Side-chain changes in a nanobody against 3-oxoadipate enol-lactonase

Target, 3-oxoadipate enol-lactonase from Bacteroidota: MPTIKIADNECFYTFQEEGHDDTIVFSNSLGTDQSMWDKVVEYISPHLNVLRYDTRGHGQSSIHSDKVTIAELGQDVIALLDHLKLGKVYFCGLSMGGLIGQWLGIHYPERFKKIIIANTAARIGTENGWNARIDQVKEHGLQSILDGTAQRWFTPEFRETHKAIVDAVLEKFEQTSLQGYIANCAAVRDADFREELPNLRVPTLIISGTLDEVTTPADGEFMAARIPRTRHVQLQANHLSSVELPAEFAKNVLYATKNEGDFYLKIYN

Starting binder, a 112-residue nanobody (VHH): EVQLVESGGGLVQAGGSLRLSCVASGIDIKDDFMAWYRQPPGNERDWVATIYKGFTVYADSVKGRFTVSRDNAKNTLYLQMNSLEPEDTATYYCWDKDYGIWGQGTLVTVSS

Co-folded model of the target and the binder:
């Protein structure tokens, strides 16, 4: 089980090196681990080498602090790429992973061919909303927000018709370290890229869920208008669109990795 | 107290114009990330337009017809709606993302 020590933390990763020319990195959402990508990777691995990791304090990756920043989470990705001797790769992150992707594209553009940011925003939620969630889980544990989490992540129809998939994702949520969850809530709370997005020069695909109330299509349109070279696509899904519509999600990811000329410079008003 | 109050809605014929106002009290909306949303009868809220500082973004359905603007001296957000269509019929809401607050809405009815 491959791990790497980054600072004082262990980072758990899986590298499916299948002899392809290019590699894509998948970055999980808050309260999940790399397994959220299982179905998407089935469609991706015939075309790209796949690197997945558990974000600090999630899954089998450790954390030794009650606080972390998106910058530190992004530097974990860079350290992982350096360890594996990977130069320039594709990156795909969802929600919190999308905040990591924005930071990476701004601060390490030379390491990425393109980035895909899904079900995310330049700023997610409010300070008070995140602090309330932190207080709730500190006092009552992750179980106390399980039902609300399920409602935010999946449509009622998907929860009914795909119960086994939903239960597996929610089981991973419940198994998340409380310290890890709280530290990463703080990372999300404190992230704000609204001013910096014009500096994101890496060609960027934005994927929104039309039914996503956490990070809406409007949030996607704002990012698309600020990022110089971008495309914005929408899937008829809730917040975990890669779990609800894995084939359609993967199709858009693959299209982005194969079409170098499709990301035109935007003219800002 | 902190609130957003929309006004300027009403009945208008297709092709007409209306200007909506969102007056803020208890907060300074200068440079805030703000948006207009609308809720057609019996439907979910749809995003219409966003303003962040001087930067504006519009939904495709209203682009070229609607203009969002802000008057700092009056602490007021505006939505200028031109070339109105019956599909624009909705309750229009003002939203400030930085404070997480919504107004109570103002009804716009566009008759054919």
């Amino acid at each position: 089980m491959p791990t790497i020590k980054i600072a004082d933390n262990e980072c758990f990763y899986t590298f499916q090196e299948e002899g392809h020319d290019d590699t894509i990195v998948f970055s999980n959402s808050l309260g999940t681990d790399q397994s959220m990508w299982d179905k998407v990777v089935e469609y991706i691995s015939p075309h790209l080498n796949v690197l997945r990791y558990d974000t600090r304090g999630h899954g089998q990756s450790s954390i030794h602090s009650d606080k972390v920043t998106i910058a530190e989470l992004g530097q974990d990705v860079i350290a992982l790429l350096d360890h594996l001797k990977l130069g320039k790769v594709y990156f795909c992150g969802l929600s919190m992973g999308g905040l990591i992707g924005q930071w990476l594209g701004i601060h390490y553009p030379e390491r990425f061919k393109k980035i895909i940011i899904a079900n995310t925003a330049a700023r997610i939620g409010t300070e008070n909303g995140w602090n309330a969630r932190i207080d709730q889980v500190k006092e009552h544990g992750l179980q106390s927000i399980l039902d609300g989490t399920a409602q935010r992540w999946f449509t009622p129809e998907f929860r009914e018709t795909h119960k086994a998939i939903v239960d597996a994702v929610l089981e991973k949520f419940e198994q998340t370290s409380l310290q890890g969850y709280i530290a990463n809530c703080a990372a999300v709370r404190d992230a704000d890229f609204r001013e910096e997005l014009p500096n994101l020069r890496v060609p960027t695909l934005i994927i929104s869920g039309t039914l996503d109330e956490v990070t809406t299509p409007a949030d996607g349109e704002f990012m698309a208008a600020r990022i110089p070279r971008t495309r914005h696509v929408q899937l008829q899904a809730n917040h975990l669109s890669s779990v609800e519509l894995p084939a359609e999600f993967a199709k858009n990811v693959l299209y982005a990795t194969k079409n170098e000329g499709d990301f035109y410079l935007k003219i800002y008003n | 107290e902190v609130q957003l109050v929309e006004s300027g809605g009403g009945l208008v014929q297709a092709g007409g114009s209306l200007r909506l106002s969102c007056v803020a009290s208890g907060i300074d909306i200068k440079d805030d990330f703000m948006a207009w949303y609308r809720q057609p009868p019996g439907n979910e809220r749809d995003w219409v337009a966003t303003i962040y500082k001087g930067f504006t973004v519009y939904a495709d359905s209203v682009k070229g017809r609607f203009t969002v603007s802000r008057d700092n001296a009056k602490n007021t957000l505006y939505l200028q709606m031109n070339s109105l269509e019956p599909e624009d019929t909705a309750t229009y809401y003002c939203w400030d993302k930085d404070y997480g607050i919504w107004g109570q809405g103002t009804l716009v009815t566009v008759s054919s």

The target site combines helical residues (Ala218, Asp219, Glu221, Phe222, Ala225, Arg226) with loop residues (Arg123, Thr126, Arg194, Glu195, Thr216). Numbering runs sequentially along each chain and follows no antibody scheme. All structures and binding effects here are computed predictions, not experimental measurements. Each mutant carries one change to the binder and is compared with the parent, the best design up to that point.

What does Y52H, in CDR2, do to predicted binding?

Result: It is greatly reduced, and the mutant cannot be placed reliably on the target. The parent's Tyr52 lies against target Arg194, Glu195 and Phe222 and hydrogen-bonds to Glu195. Histidine's smaller, more polar ring probably covers this patch poorly.

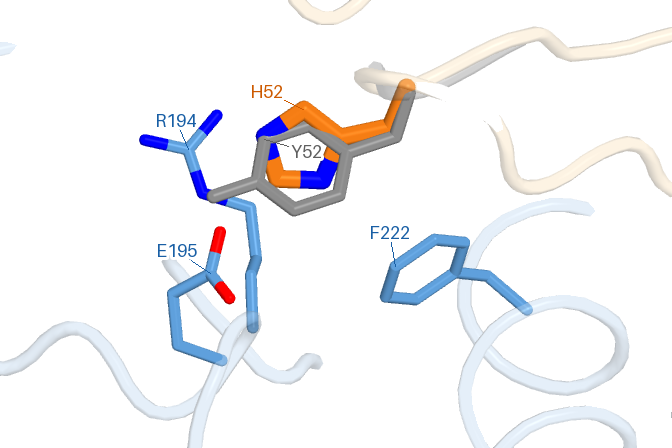
Y52H overlaid on the parent's pose, with the old side chain gray, the new one orange, and target Arg194, Glu195 and Phe222 blue. Throughout, dashed lines are the polar contacts of just the one model drawn; a bond that most other predictions lack is treated as absent in the text.

How does D98R, in CDR3, compare with the parent?

Result: It ranks far worse, with no dependable binding pose. Asp98 forms salt bridges with target Arg123 and Arg194. An arginine here would bring positive charge up against both, so repulsion is a likely cause.

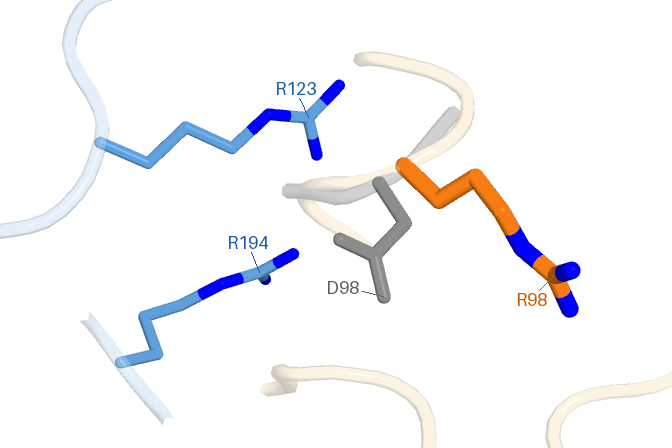
D98R overlaid on the parent's pose, with target Arg123 and Arg194.

What follows from F55E, in CDR2?

Result: Predicted affinity is much lower, and the binding geometry becomes uncertain. Phe55 rests against target Ala225 and Arg226. Glutamate could in principle pair with that arginine, but apparently cannot replace the ring's flat, nonpolar surface.

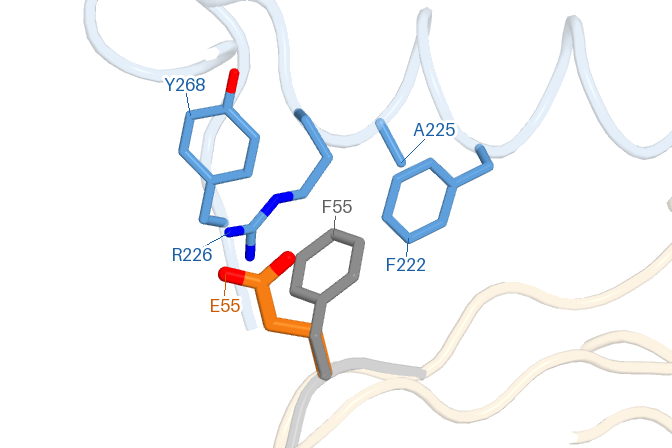
F55E overlaid on the parent's pose, with target Phe222, Ala225, Arg226 and Tyr268.

How does the mutant Y52N fare?

Result: It ranks far worse and has no convincing placement. Asparagine can form hydrogen bonds, but is probably too short to span target Arg194, Glu195 and Phe222 as tyrosine does.

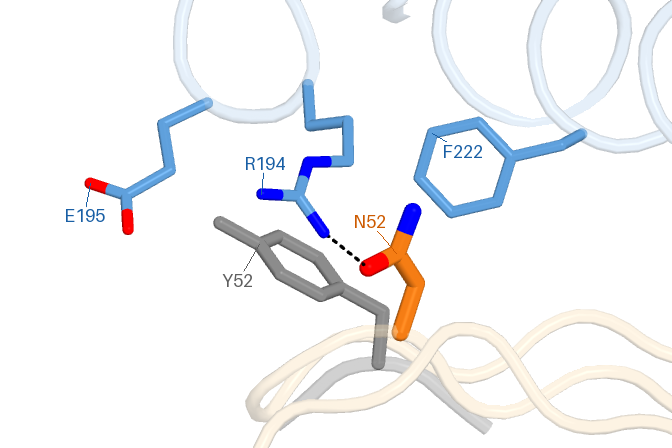
Y52N with target Arg194, Glu195 and Phe222.

What is the effect of G100R, in CDR3?

Result: Predicted binding is sharply reduced, leaving the pose in doubt. Gly100 only grazes target Thr126, so little direct contact is at stake. Arginine may crowd that target loop, or CDR3 may need a backbone shape that glycine allows.

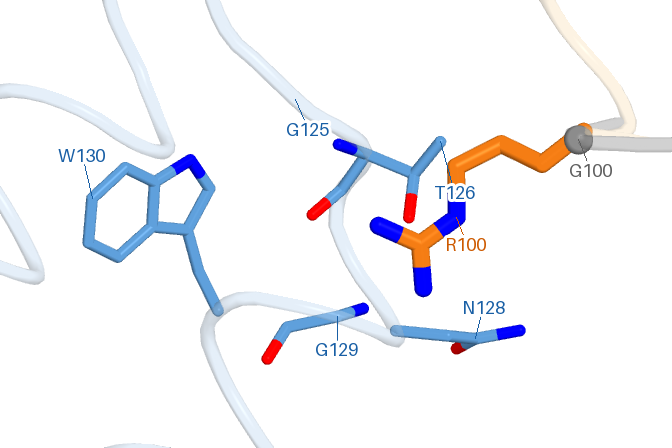
G100R overlaid on the parent's pose, with target Gly125, Thr126, Asn128, Gly129 and Trp130.

Where does T56Q, in CDR2, rank?

Result: It ranks worse than the parent. Neither Thr56 nor Gln56 keeps a consistent contact with the target, so the contacts do not explain the drop.

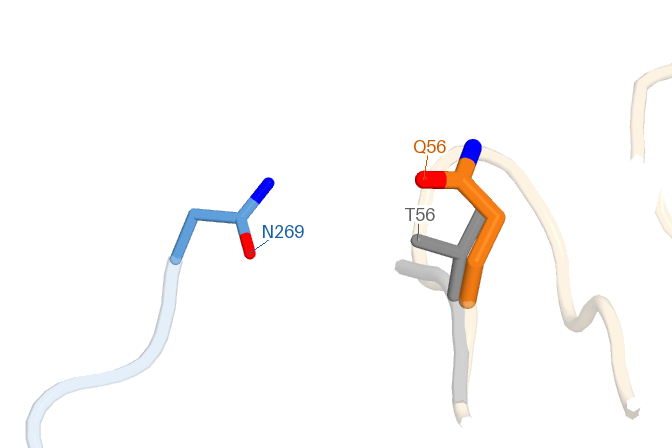
T56Q with target Asn269.

What happens with K97E, in CDR3?

Result: Predicted affinity is far lower, and no trustworthy pose emerges. Lys97 forms a salt bridge with target Asp219 and a hydrogen bond to the backbone of target Arg123. Glutamate cannot donate that bond and would probably repel Asp219.

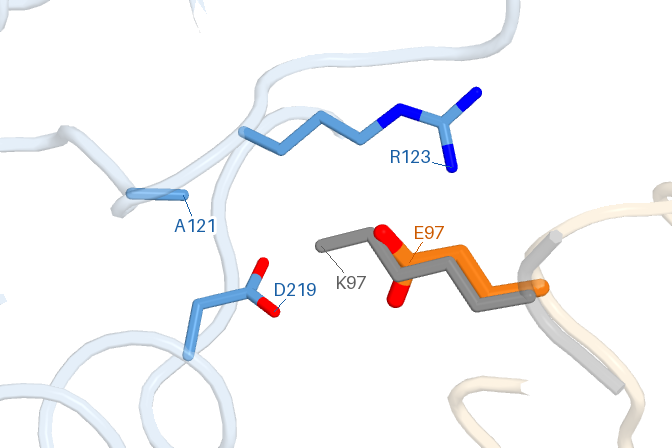
K97E with target Ala121, Arg123 and Asp219.

How does F55L affect the design?

Result: The mutant ranks far worse, and its position on the target is unclear. Leucine is nonpolar like phenylalanine, but smaller and branched. Hydrophobic character alone seems insufficient against target Ala225 and Arg226.

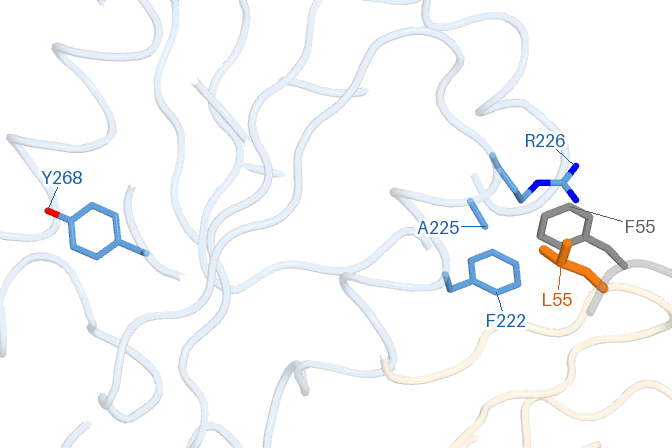
F55L with target Phe222, Ala225, Arg226 and Tyr268.

What about F55Y?

Result: Predicted binding is again greatly reduced, with no reliable pose. Tyrosine keeps the ring that meets target Ala225 and Arg226 and adds only a hydroxyl. That group may lack room or a hydrogen-bond partner, though the contacts do not settle this.

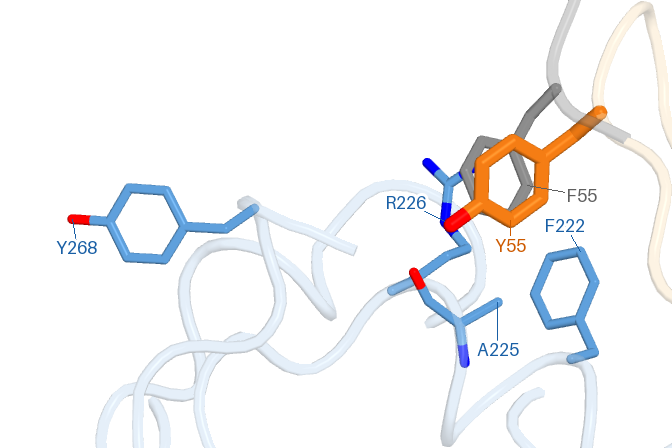
F55Y with target Phe222, Ala225, Arg226 and Tyr268.

And how does F55R compare?

Result: It ranks far worse, without a well-defined complex. Arginine removes the ring and would place a positive charge near target Arg226. Taken together, the changes at position 55 suggest a close fit to phenylalanine's shape and nonpolar character.

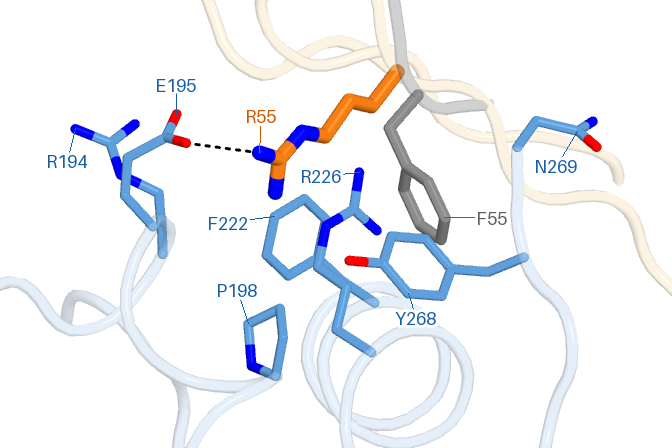
F55R with nearby target residues, including Glu195, Phe222, Arg226 and Tyr268.

What does Y52W do to predicted affinity?

Result: It is much higher, and this mutant becomes the parent. Trp52 keeps the contacts with target Arg194, Glu195 and Phe222 but gives up tyrosine's hydrogen bond to Glu195. Binder Lys53 also stops nestling against Glu195, although their salt bridge remains. The broader indole ring probably covers the patch better, which suggests that aromatic surface matters more here than the hydrogen bond.

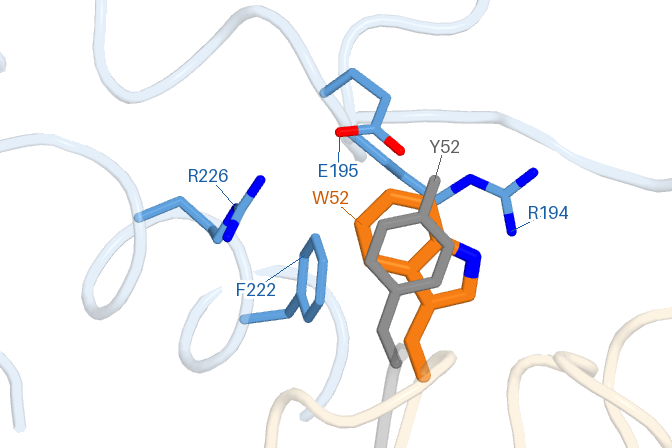
Y52W with target Arg194, Glu195, Phe222 and Arg226.

How does Y99F, in CDR3, fare against this parent?

Result: Predicted binding is essentially unchanged, and the parent keeps Tyr99. Neither ring makes lasting contact with the target, consistent with the hydroxyl contributing little.

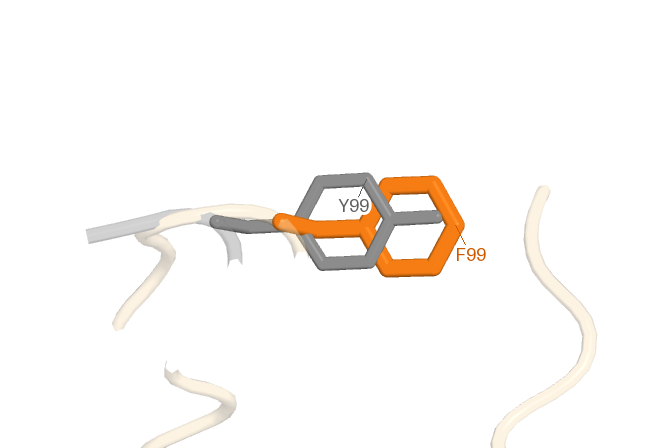
Y99F, with no target residue close enough to be drawn.

What comes of K53M, in CDR2?

Result: The mutant ranks far worse and cannot be positioned with confidence. Lys53 forms a salt bridge with target Glu195. Methionine is also long and flexible but carries no charge, so the lost charge pair is the likely reason.

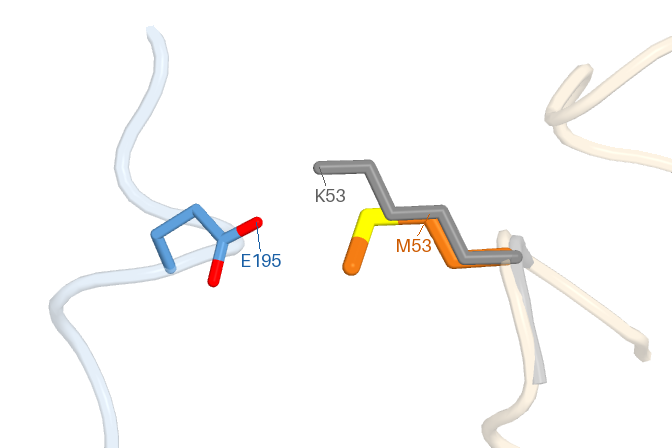
K53M overlaid on the parent's pose, with target Glu195.

What is the outcome of F33M, in CDR1?

Result: Predicted binding is improved, and the change joins Y52W in the parent. Phe33 touches target Arg194 and Phe222, whereas Met33 touches only Phe222. Binder Lys97 also loses its hydrogen bond to the backbone of target Arg123. These losses do not explain the gain, but flexible methionine may fit more easily into a patch it shares with the bulky Trp52.

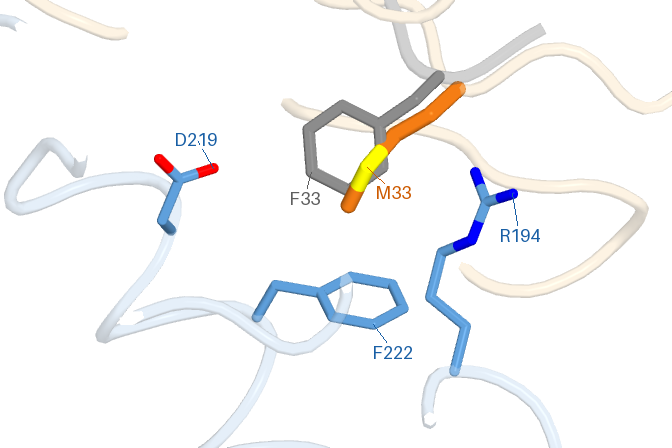
F33M with target Arg194, Asp219 and Phe222.

How does W52L affect predicted affinity?

Result: It is far lower, and Trp52 stays. Leu52 still meets target Arg194 and Phe222 but no longer reaches Glu195. As with histidine and asparagine, a smaller side chain seems unable to cover the whole patch.

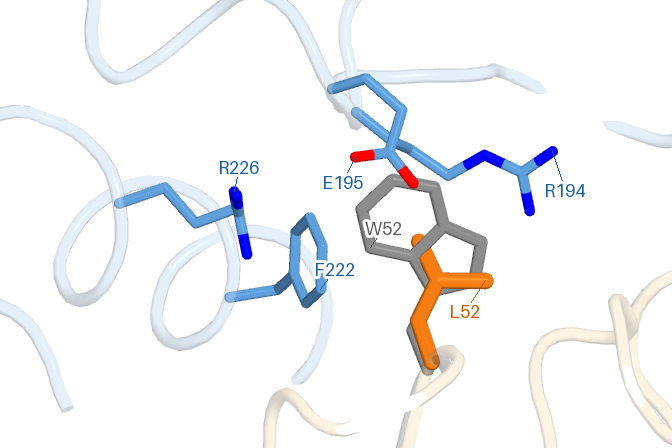
W52L with target Arg194, Glu195, Phe222 and Arg226.

Where does V57T, in CDR2, rank?

Result: It ranks worse, so Val57 is retained. Valine sits snugly against target Glu221, Phe222 and Ala225, while threonine only brushes them. The two have similar shapes, so exchanging a methyl for a hydroxyl probably loosens a largely nonpolar contact.

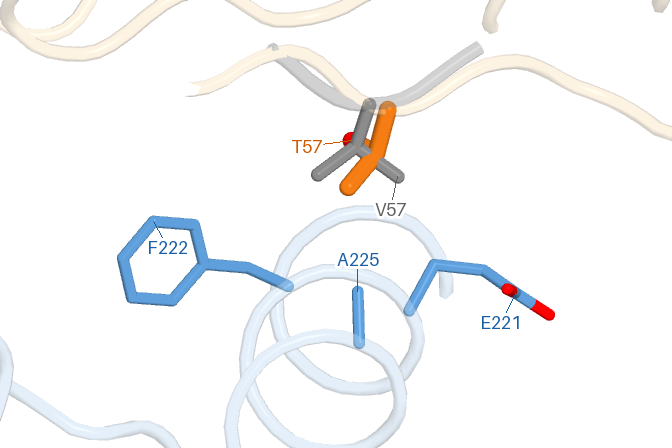
V57T with target Glu221, Phe222 and Ala225.

The best design overall carries Y52W and F33M. It ranks far better than the starting nanobody, and its interface is predicted with confidence.

Final binder: EVQLVESGGGLVQAGGSLRLSCVASGIDIKDDMMAWYRQPPGNERDWVATIWKGFTVYADSVKGRFTVSRDNAKNTLYLQMNSLEPEDTATYYCWDKDYGIWGQGTLVTVSS

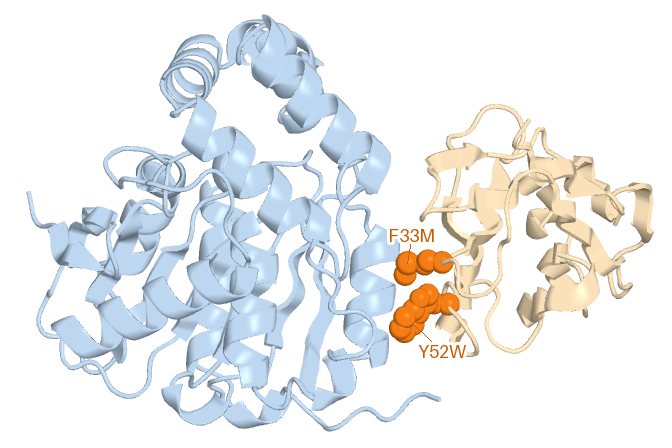
The final complex, with the target pale blue, the binder pale orange, and the changed side chains Met33 and Trp52 as orange spheres.

The predictions favor a binder that surrounds target Phe222 with well-fitted nonpolar side chains. Position 52 needs a large aromatic ring spanning target Arg194, Glu195 and Phe222, with tryptophan preferred to tyrosine. Phenylalanine at 55 covers target Phe222, Ala225 and Arg226, and valine at 57 meets target Glu221, Phe222 and Ala225. Methionine is preferred to phenylalanine at 33, at least alongside Trp52. Framework Trp47 lies against target Ala218 and Glu221, although no mutant tests its contribution.

Around this core, the predictions favor complementary charges: binder Lys53 with target Glu195, binder Lys97 with target Asp219, and binder Asp98 with target Arg123 and Arg194. They argue against neutralizing position 53, reversing the charge at 97 or 98, shrinking the side chain at 52, or replacing Phe55, even with tyrosine. Threonine at 57, glutamine at 56 and arginine in place of Gly100 are also best avoided, while position 99 accepts tyrosine or phenylalanine about equally.